# Residue replacements in a nanobody designed against small nuclear ribonucleoprotein G-like protein 15

The target was human putative small nuclear ribonucleoprotein G-like protein 15.

Target sequence: MSKAHPPELKKFTDKKFSLKLNGGRHVQGILRGFDPFMNLVIDECVEMATSGQQKNIGMVEIRGNSIIMLEALERV

Starting nanobody, numbered sequentially along the chain: QVQLQESGGGLVQPGGSLRLSCAASGFTDNRTPMSWVRQAPGEGREWVSVISWDGGTPYYVDSVKGRFTIARDNVKNTLYLLMDSLKSDDTAVYYCAKRDGSDPDYRKLYWGQGTQVTVSS

In silico complex, binder last:
């Protein structure tokens, strides 16, 4: 996926996102920022297992190379 | 216990200078990048500068290039931000941030309490 530094990503700051990561991993949280390499800072991050079990992981930087898909869960 | 402690903020007039410091301790991986991040009232957080542990070419956001310098002292585990030619738009709380952990897809991000920089005439 192309990962330019798009102005529209800045508009999603403080909005809740769902992220699909490598290896079928799935996290949700609040976007707080990003760097030029699309590493994302996600707050209140929860990892969601396919079993339905949830793991709170707090504030994290998600590696840009790990992101397969991201989807806003709130309107901008 | 992971700790980040910022200091050096204050009130300064336009054109002035400040030096911010951040002491880091308790991290399991000291070789992760460190960053300065600022937040102005009513705004999102903005990555100001990032430096690797080996001091390679640092990243700076365009609005501070040529005015701010990031430096890192790995012996003291201390991060610095030298701010020159300060403008009112630089007014913000400045946070020190550092990653820790070994997960292949994410790293824990730790923040200090922040230090206030106010540029006002």
């Amino acid at each position: 996926m192309s990962k330019a530094h798009p102005p529209e990503l800045k508009k999603f700051t403080d909005k809740k996102f769902s992220l699909k990561l490598n290896g079928g991993r799935h996290v949700q949280g609040i976007l707080r920022g990003f760097d030029p390499f699309m590493n994302l800072v996600i707050d209140e991050c929860v990892e969601m297992a396919t079993s339905g079990q949830q793991k709170n992981i707090g504030m994290v930087e998600i590696r840009g190379n790990s992101i397969i898909m991201l989807e806003a869960l709130e309107r901008v | 216990q992971v700790q980040l402690q910022e200091s050096g903020g204050g009130l300064v007039q336009p054109g002035g200078s400040l030096r911010l410091s951040c002491a880091a301790s308790g991290f399991t991986d000291n070789r992760t990048p460190m960053s300065w991040v600022r937040q102005a009232p009513g705004e999102g957080r903005e990555w100001v500068s990032v430096i690797s542990w080996d001091g390679g070419t640092p990243y700076y956001v365009d609005s501070v290039k040529g005015r701010f310098t990031i430096a890192r002292d790995n012996v003291k585990n201390t991060l610095y931000l030298l701010m020159d030619s300060l403008k009112s738009d630089d007014t913000a709380v400045y946070y020190c941030a550092k990653r820790d952990g070994s997960d292949p897809d994410y790293r824990k991000l730790y923040w200090g309490q922040g230090t206030q920089v106010t540029v006002s005439s």

Binding was never measured; all structures and outcomes described here are computational predictions.

(1) The first candidate changed binder Arg31 to Asn in CDR1, and Arg107 to Tyr and Lys108 to Ile in CDR3. It was favored by the calculation and became the incumbent. Arg107 had placed its positive charge near target Arg63. Tyr107 instead hydrogen-bonded to Arg63 and packed against it and target Glu61, keeping the backbone hydrogen bond to Glu61. Position 31 made no lasting contact and position 108 only grazed the target, before and after. Binder Trp47 gained packing with target Phe34, Asp35 and Pro36. Relief of charge repulsion plausibly helped, although this candidate did not separate the three replacements.

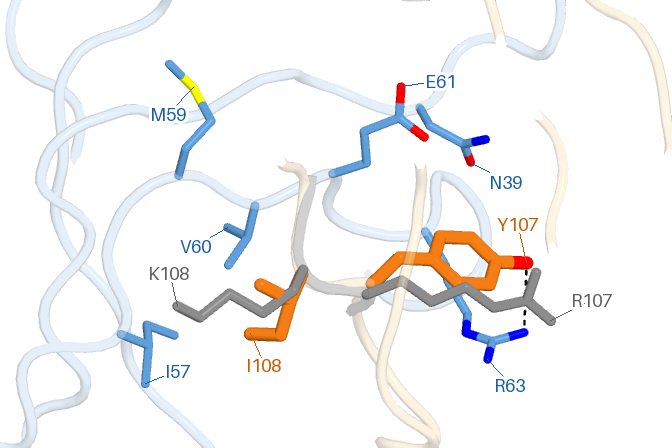
Binder Arg107 to Tyr and Lys108 to Ile (old side chains gray, new orange), with target Ile57, Met59, Val60, Glu61 and Arg63 in blue. The close-ups each come from a single predicted structure, whose polar contacts are dashed; the text goes by what most predictions agree on, which may be fewer bonds.

(2) Binder Tyr59 to His in CDR2 was combined with Tyr106 to Met and Leu109 to Met in CDR3. The calculation strongly disfavored this set. In the incumbent, Tyr59 rested on target Pro36, Tyr106 on target Ile57, Val60 and Ile62, and Leu109 on target Val41, Met59 and Val60. Flexible methionines may have fitted this hydrophobic surface less well, but the candidate could not be placed reliably, so its contacts were unknown.

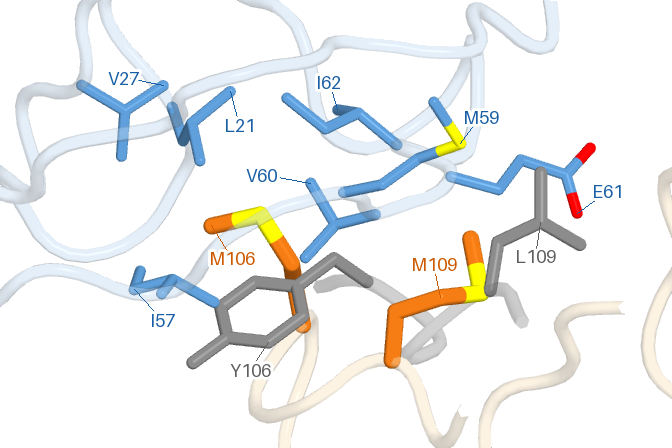
Binder Tyr106 to Met and Leu109 to Met, with target Ile57, Met59, Val60 and Ile62.

(3) Changing binder Ser52 to Gln in CDR2 made essentially no difference, and the incumbent stayed. Neither side chain engaged the target consistently. Elsewhere, binder Glu43 gained a salt bridge to target Lys10, while binder Leu109 lost its packing with target Met59.

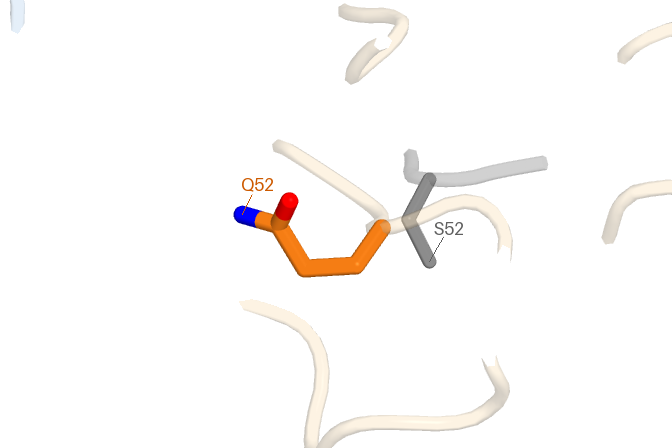
Binder Ser52 to Gln, with no target residue near enough to show.

(4) A candidate with binder Trp53 to Pro in CDR2, plus Arg99 to Gly and Tyr107 to Ser in CDR3, was neither favored nor disfavored, and was not kept. Position 53 had no stable contact in either form. Gly99 gave up salt bridges to target Asp35 and Glu61, and Ser107 retained only the backbone bond to Glu61. Binder Trp47 shifted from target Phe34, Asp35 and Pro36 to Gly33, and binder Tyr106 gained a backbone hydrogen bond to target Arg63. The contacts did not readily explain why the losses were tolerated.

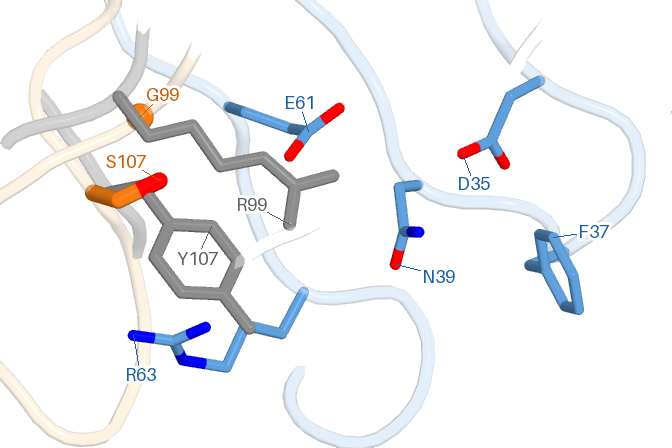
Binder Tyr107 to Ser and Arg99 to Gly, with target Asp35, Glu61 and Arg63.

(5) Binder Tyr59 to Phe, Asp105 to Phe and Tyr107 to Ser were, together, heavily disfavored. No dependable model of the complex emerged. In the incumbent's CDR3, Asp105 formed a salt bridge with target Arg25 and a hydrogen bond with target Ser66, neither of which a phenyl ring can supply. Ser107 had been tolerated in candidate 4, which cast suspicion on the phenylalanines without isolating either.

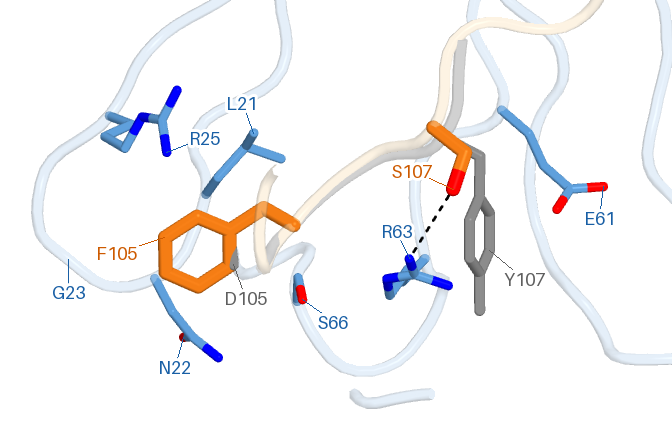
Binder Asp105 to Phe and Tyr107 to Ser, with target Arg25, Glu61, Arg63 and Ser66.

(6) The single replacement of binder Asp105 to Leu was disfavored by the calculation. Leucine kept the backbone bond to target Arg63 and lay against target Leu21, Asn22, Arg25 and Ser66, but the Arg25 salt bridge and Ser66 hydrogen bond disappeared. Binder Leu109 also lost packing with target Val41 and Val60. Nonpolar contact apparently could not substitute for a carboxylate at this polar, positively charged site.

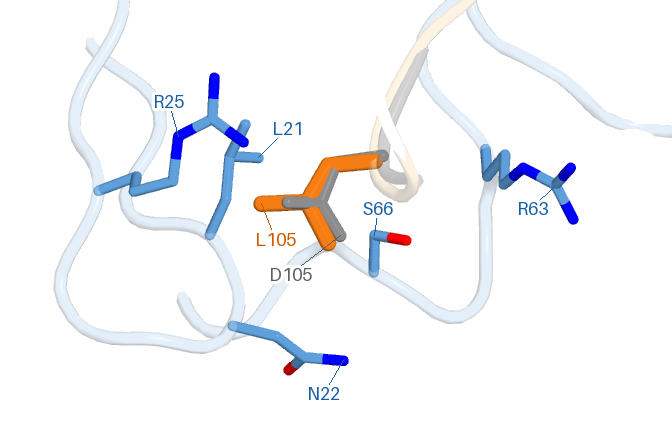
Binder Asp105 to Leu, with target Leu21, Asn22, Arg25, Arg63 and Ser66.

(7) Binder Tyr107 to Arg restored the starting residue, and the calculation disfavored it. The backbone bond to target Glu61 survived, but the packing with target Glu61 and Arg63 and the hydrogen bond to Arg63 did not. Binder Trp47 also lost its packing with target Phe34 and Pro36. This reversal isolated a benefit of Tyr107 over arginine, probably because a neutral ring can lie against Arg63 more readily than another positive side chain.

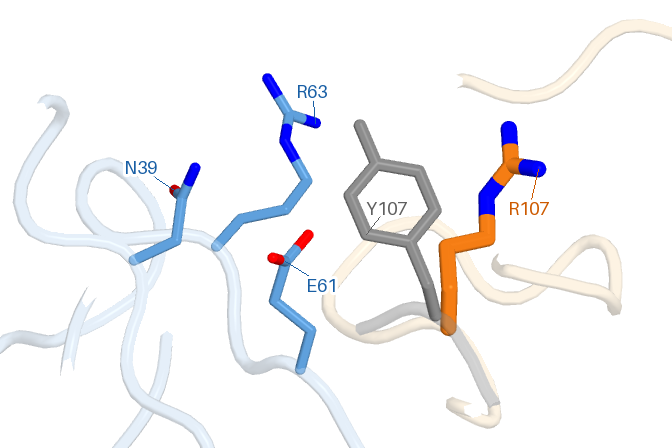
Binder Tyr107 to Arg, with target Asn39, Glu61 and Arg63.

(8) Pairing binder Arg99 to Ser with Tyr107 to Pro gave a strongly disfavored candidate, whose position on the target was uncertain. Serine could not reproduce the salt bridges to target Asp35 and Glu61. Proline restricts the backbone and lacks an amide hydrogen, so it may have broken the main-chain pairing with Glu61. Candidate 4, which lost the same two side chains but kept that pairing, supported this reading.

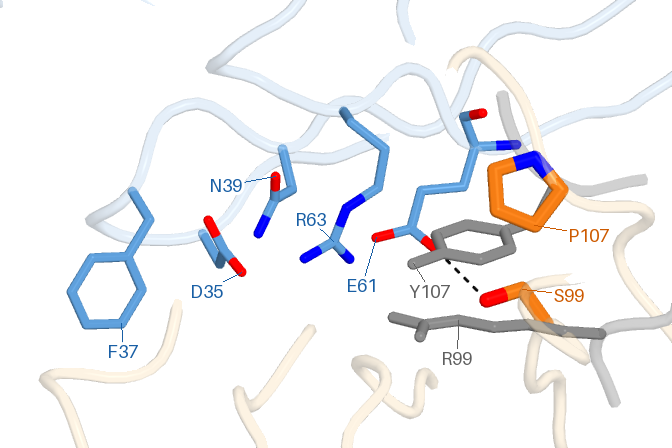
Binder Tyr107 to Pro and Arg99 to Ser, with target Asp35, Glu61 and Arg63.

(9) Binder Pro104 to Glu and Ile108 to Leu, both in CDR3, were favored by the calculation and carried forward in a new incumbent. Position 104 kept its backbone hydrogen bond to target Arg63, and position 108 still only brushed target Ile57, Met59 and Val60. Binder Arg45 came near the like-charged target Arg32. These contacts did not explain the gain. An extra negative charge near target Arg25 and Arg63 may have helped, but neither replacement was tested alone.

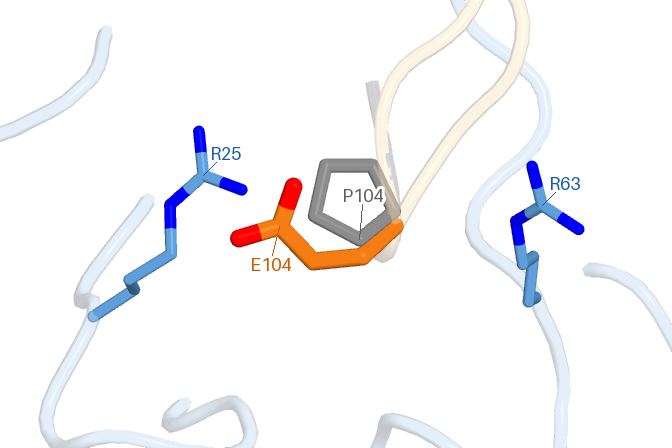
Binder Pro104 to Glu, with target Arg25 and Arg63.

(10) Binder Asp103 to Glu in CDR3 was disfavored relative to the new incumbent. The backbone hydrogen bond to target Arg63 remained, but the salt bridge to target Arg25 was lost, as was the packing of binder Tyr107 with target Glu61. New contacts from binder Ser102 to target Arg63 and from binder Asp105 to target Leu21 did not compensate. With the charge unchanged, the longer side chain presumably positioned its carboxylate less well.

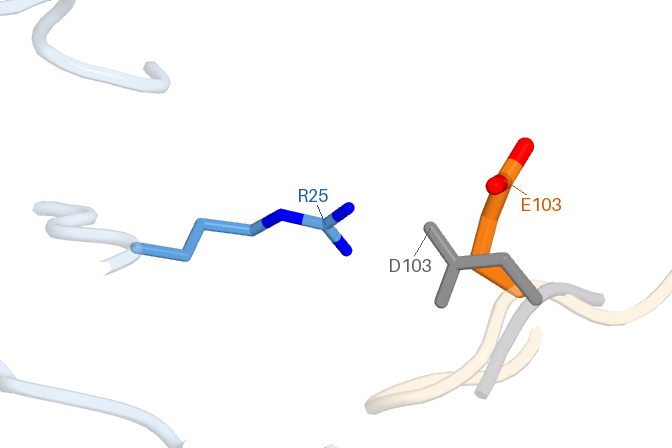
Binder Asp103 to Glu, with target Arg25.

(11) When binder Tyr59 to Ile accompanied Tyr106 to Trp, the candidate was disfavored by a wide margin. Tyr59 had covered target Pro36 and Phe37, and Tyr106 had sat against target Ile57, Val60 and Ile62. The larger indole may not have fitted the latter patch, although the modelled arrangement was too unreliable to show this.

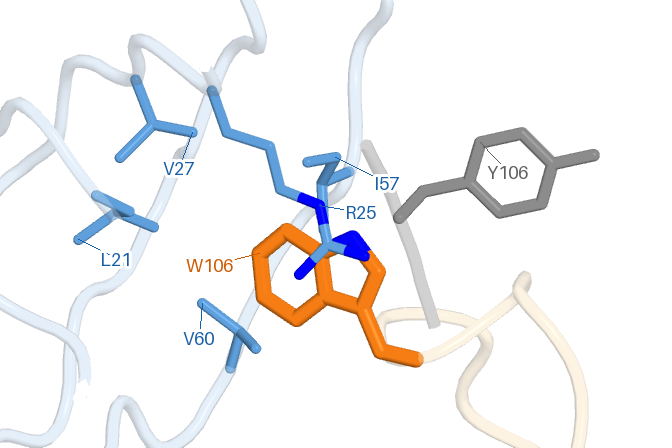
Binder Tyr106 to Trp, with the old binder superimposed on the new pose, beside target Leu21, Arg25, Val27, Ile57 and Val60.

(12) The next candidate carried binder Tyr59 to Ile, Tyr107 to Lys and Leu109 to Phe. The calculation disfavored it. Ile59 and Phe109 preserved their predecessors' contacts, whereas Lys107 kept only the backbone bond to target Glu61. Binder Trp47 lost packing with target Phe34, Asp35 and Val41. The resemblance to candidate 7 suggested a cost from lysine, though it was not isolated. Because Ile59 still allowed a defined complex here, Trp106 seemed the likelier problem in candidate 11.

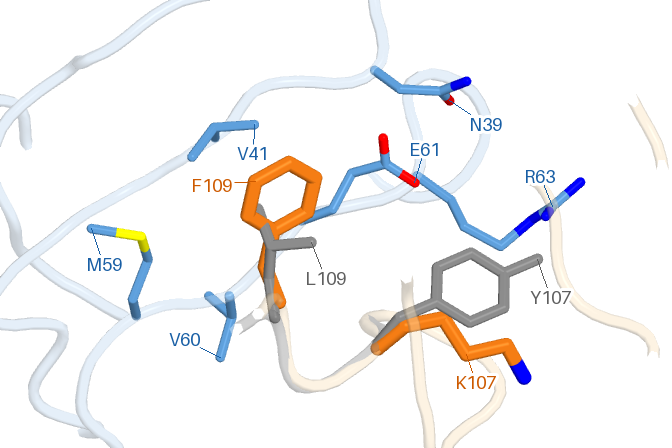
Binder Leu109 to Phe and Tyr107 to Lys, with target Val41, Met59, Val60, Glu61 and Arg63.

(13) Binder Ser102 to Leu in CDR3 was disfavored. Serine had made only glancing contact with target Arg63, and leucine found no consistent partner. The cost appeared to be indirect, perhaps through a shift in the loop: binder Asp103 lost its salt bridge to target Arg25, and binder Tyr107 its packing with target Glu61, as in candidate 10.

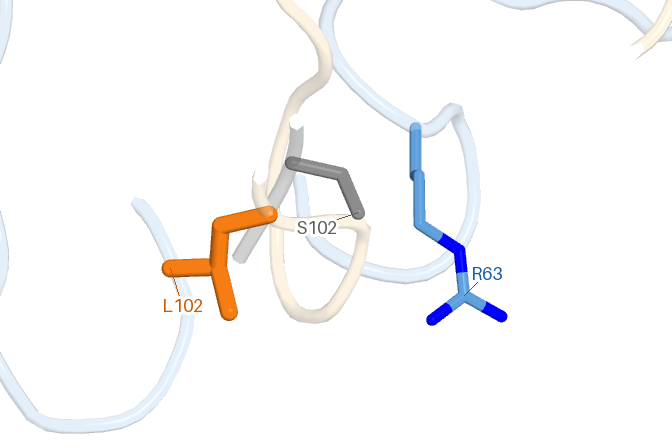
Binder Ser102 to Leu, with target Arg63.

(14) Binder Leu108 to Trp was slightly favored by the calculation, and this candidate became the incumbent. Like lysine and isoleucine before it, leucine had merely skimmed the target. Tryptophan packed against target Ile57 and Val60 and hydrogen-bonded to the Ile57 backbone, consistent with its broad ring and indole NH. Neighboring binder Leu109 lost its packing with Val60, which may have limited the gain.

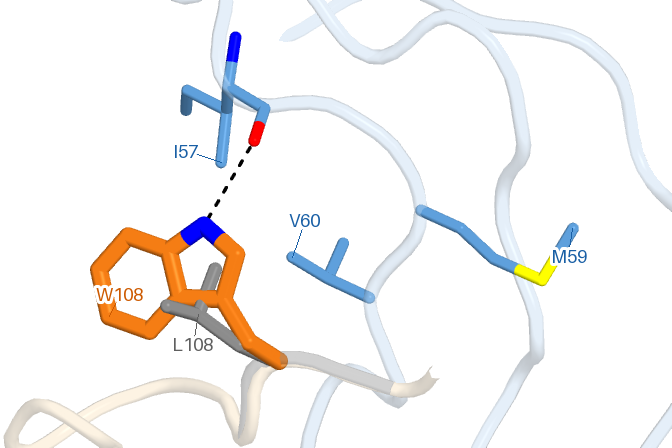
Binder Leu108 to Trp, with target Ile57, Met59 and Val60.

Candidate 14 was the best design overall. It differed from the start by Arg31 to Asn, Pro104 to Glu, Arg107 to Tyr and Lys108 to Trp. The calculation strongly favored it over the starting nanobody, and its interface was predicted with moderate confidence.

Final nanobody: QVQLQESGGGLVQPGGSLRLSCAASGFTDNNTPMSWVRQAPGEGREWVSVISWDGGTPYYVDSVKGRFTIARDNVKNTLYLLMDSLKSDDTAVYYCAKRDGSDEDYYWLYWGQGTQVTVSS

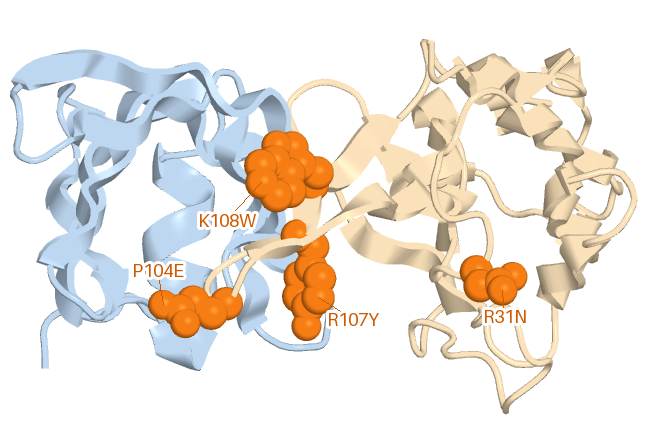
The final complex, with the target pale blue, the binder pale orange and the side chains that differ from the start as orange spheres.

Overall, the predictions favored a binder whose CDR3 paired backbone to backbone with the target, joining binder positions 105, 107 and 109 to target Arg63, Glu61 and Met59, respectively. Near target Arg25 they favored short acidic side chains, binder Asp103 and Asp105. Beside target Arg63, tyrosine was preferred to arginine at binder position 107. The target's hydrophobic surface of Val41, Ile57, Met59, Val60 and Ile62 was covered by binder Tyr106, Leu109 and framework Trp111, with a small benefit from Trp108. Binder Trp47 and Tyr59 supplied aromatic packing around target Pro36. Binder Arg99 bridged target Asp35 and Glu61, although one combination tolerated its loss.

The predictions argued against leucine at binder positions 102 or 105, a longer acid at 103 and a positive charge at 107. Proline at 107 and replacements of Tyr106 also appeared best avoided, although that evidence came only from combined replacements.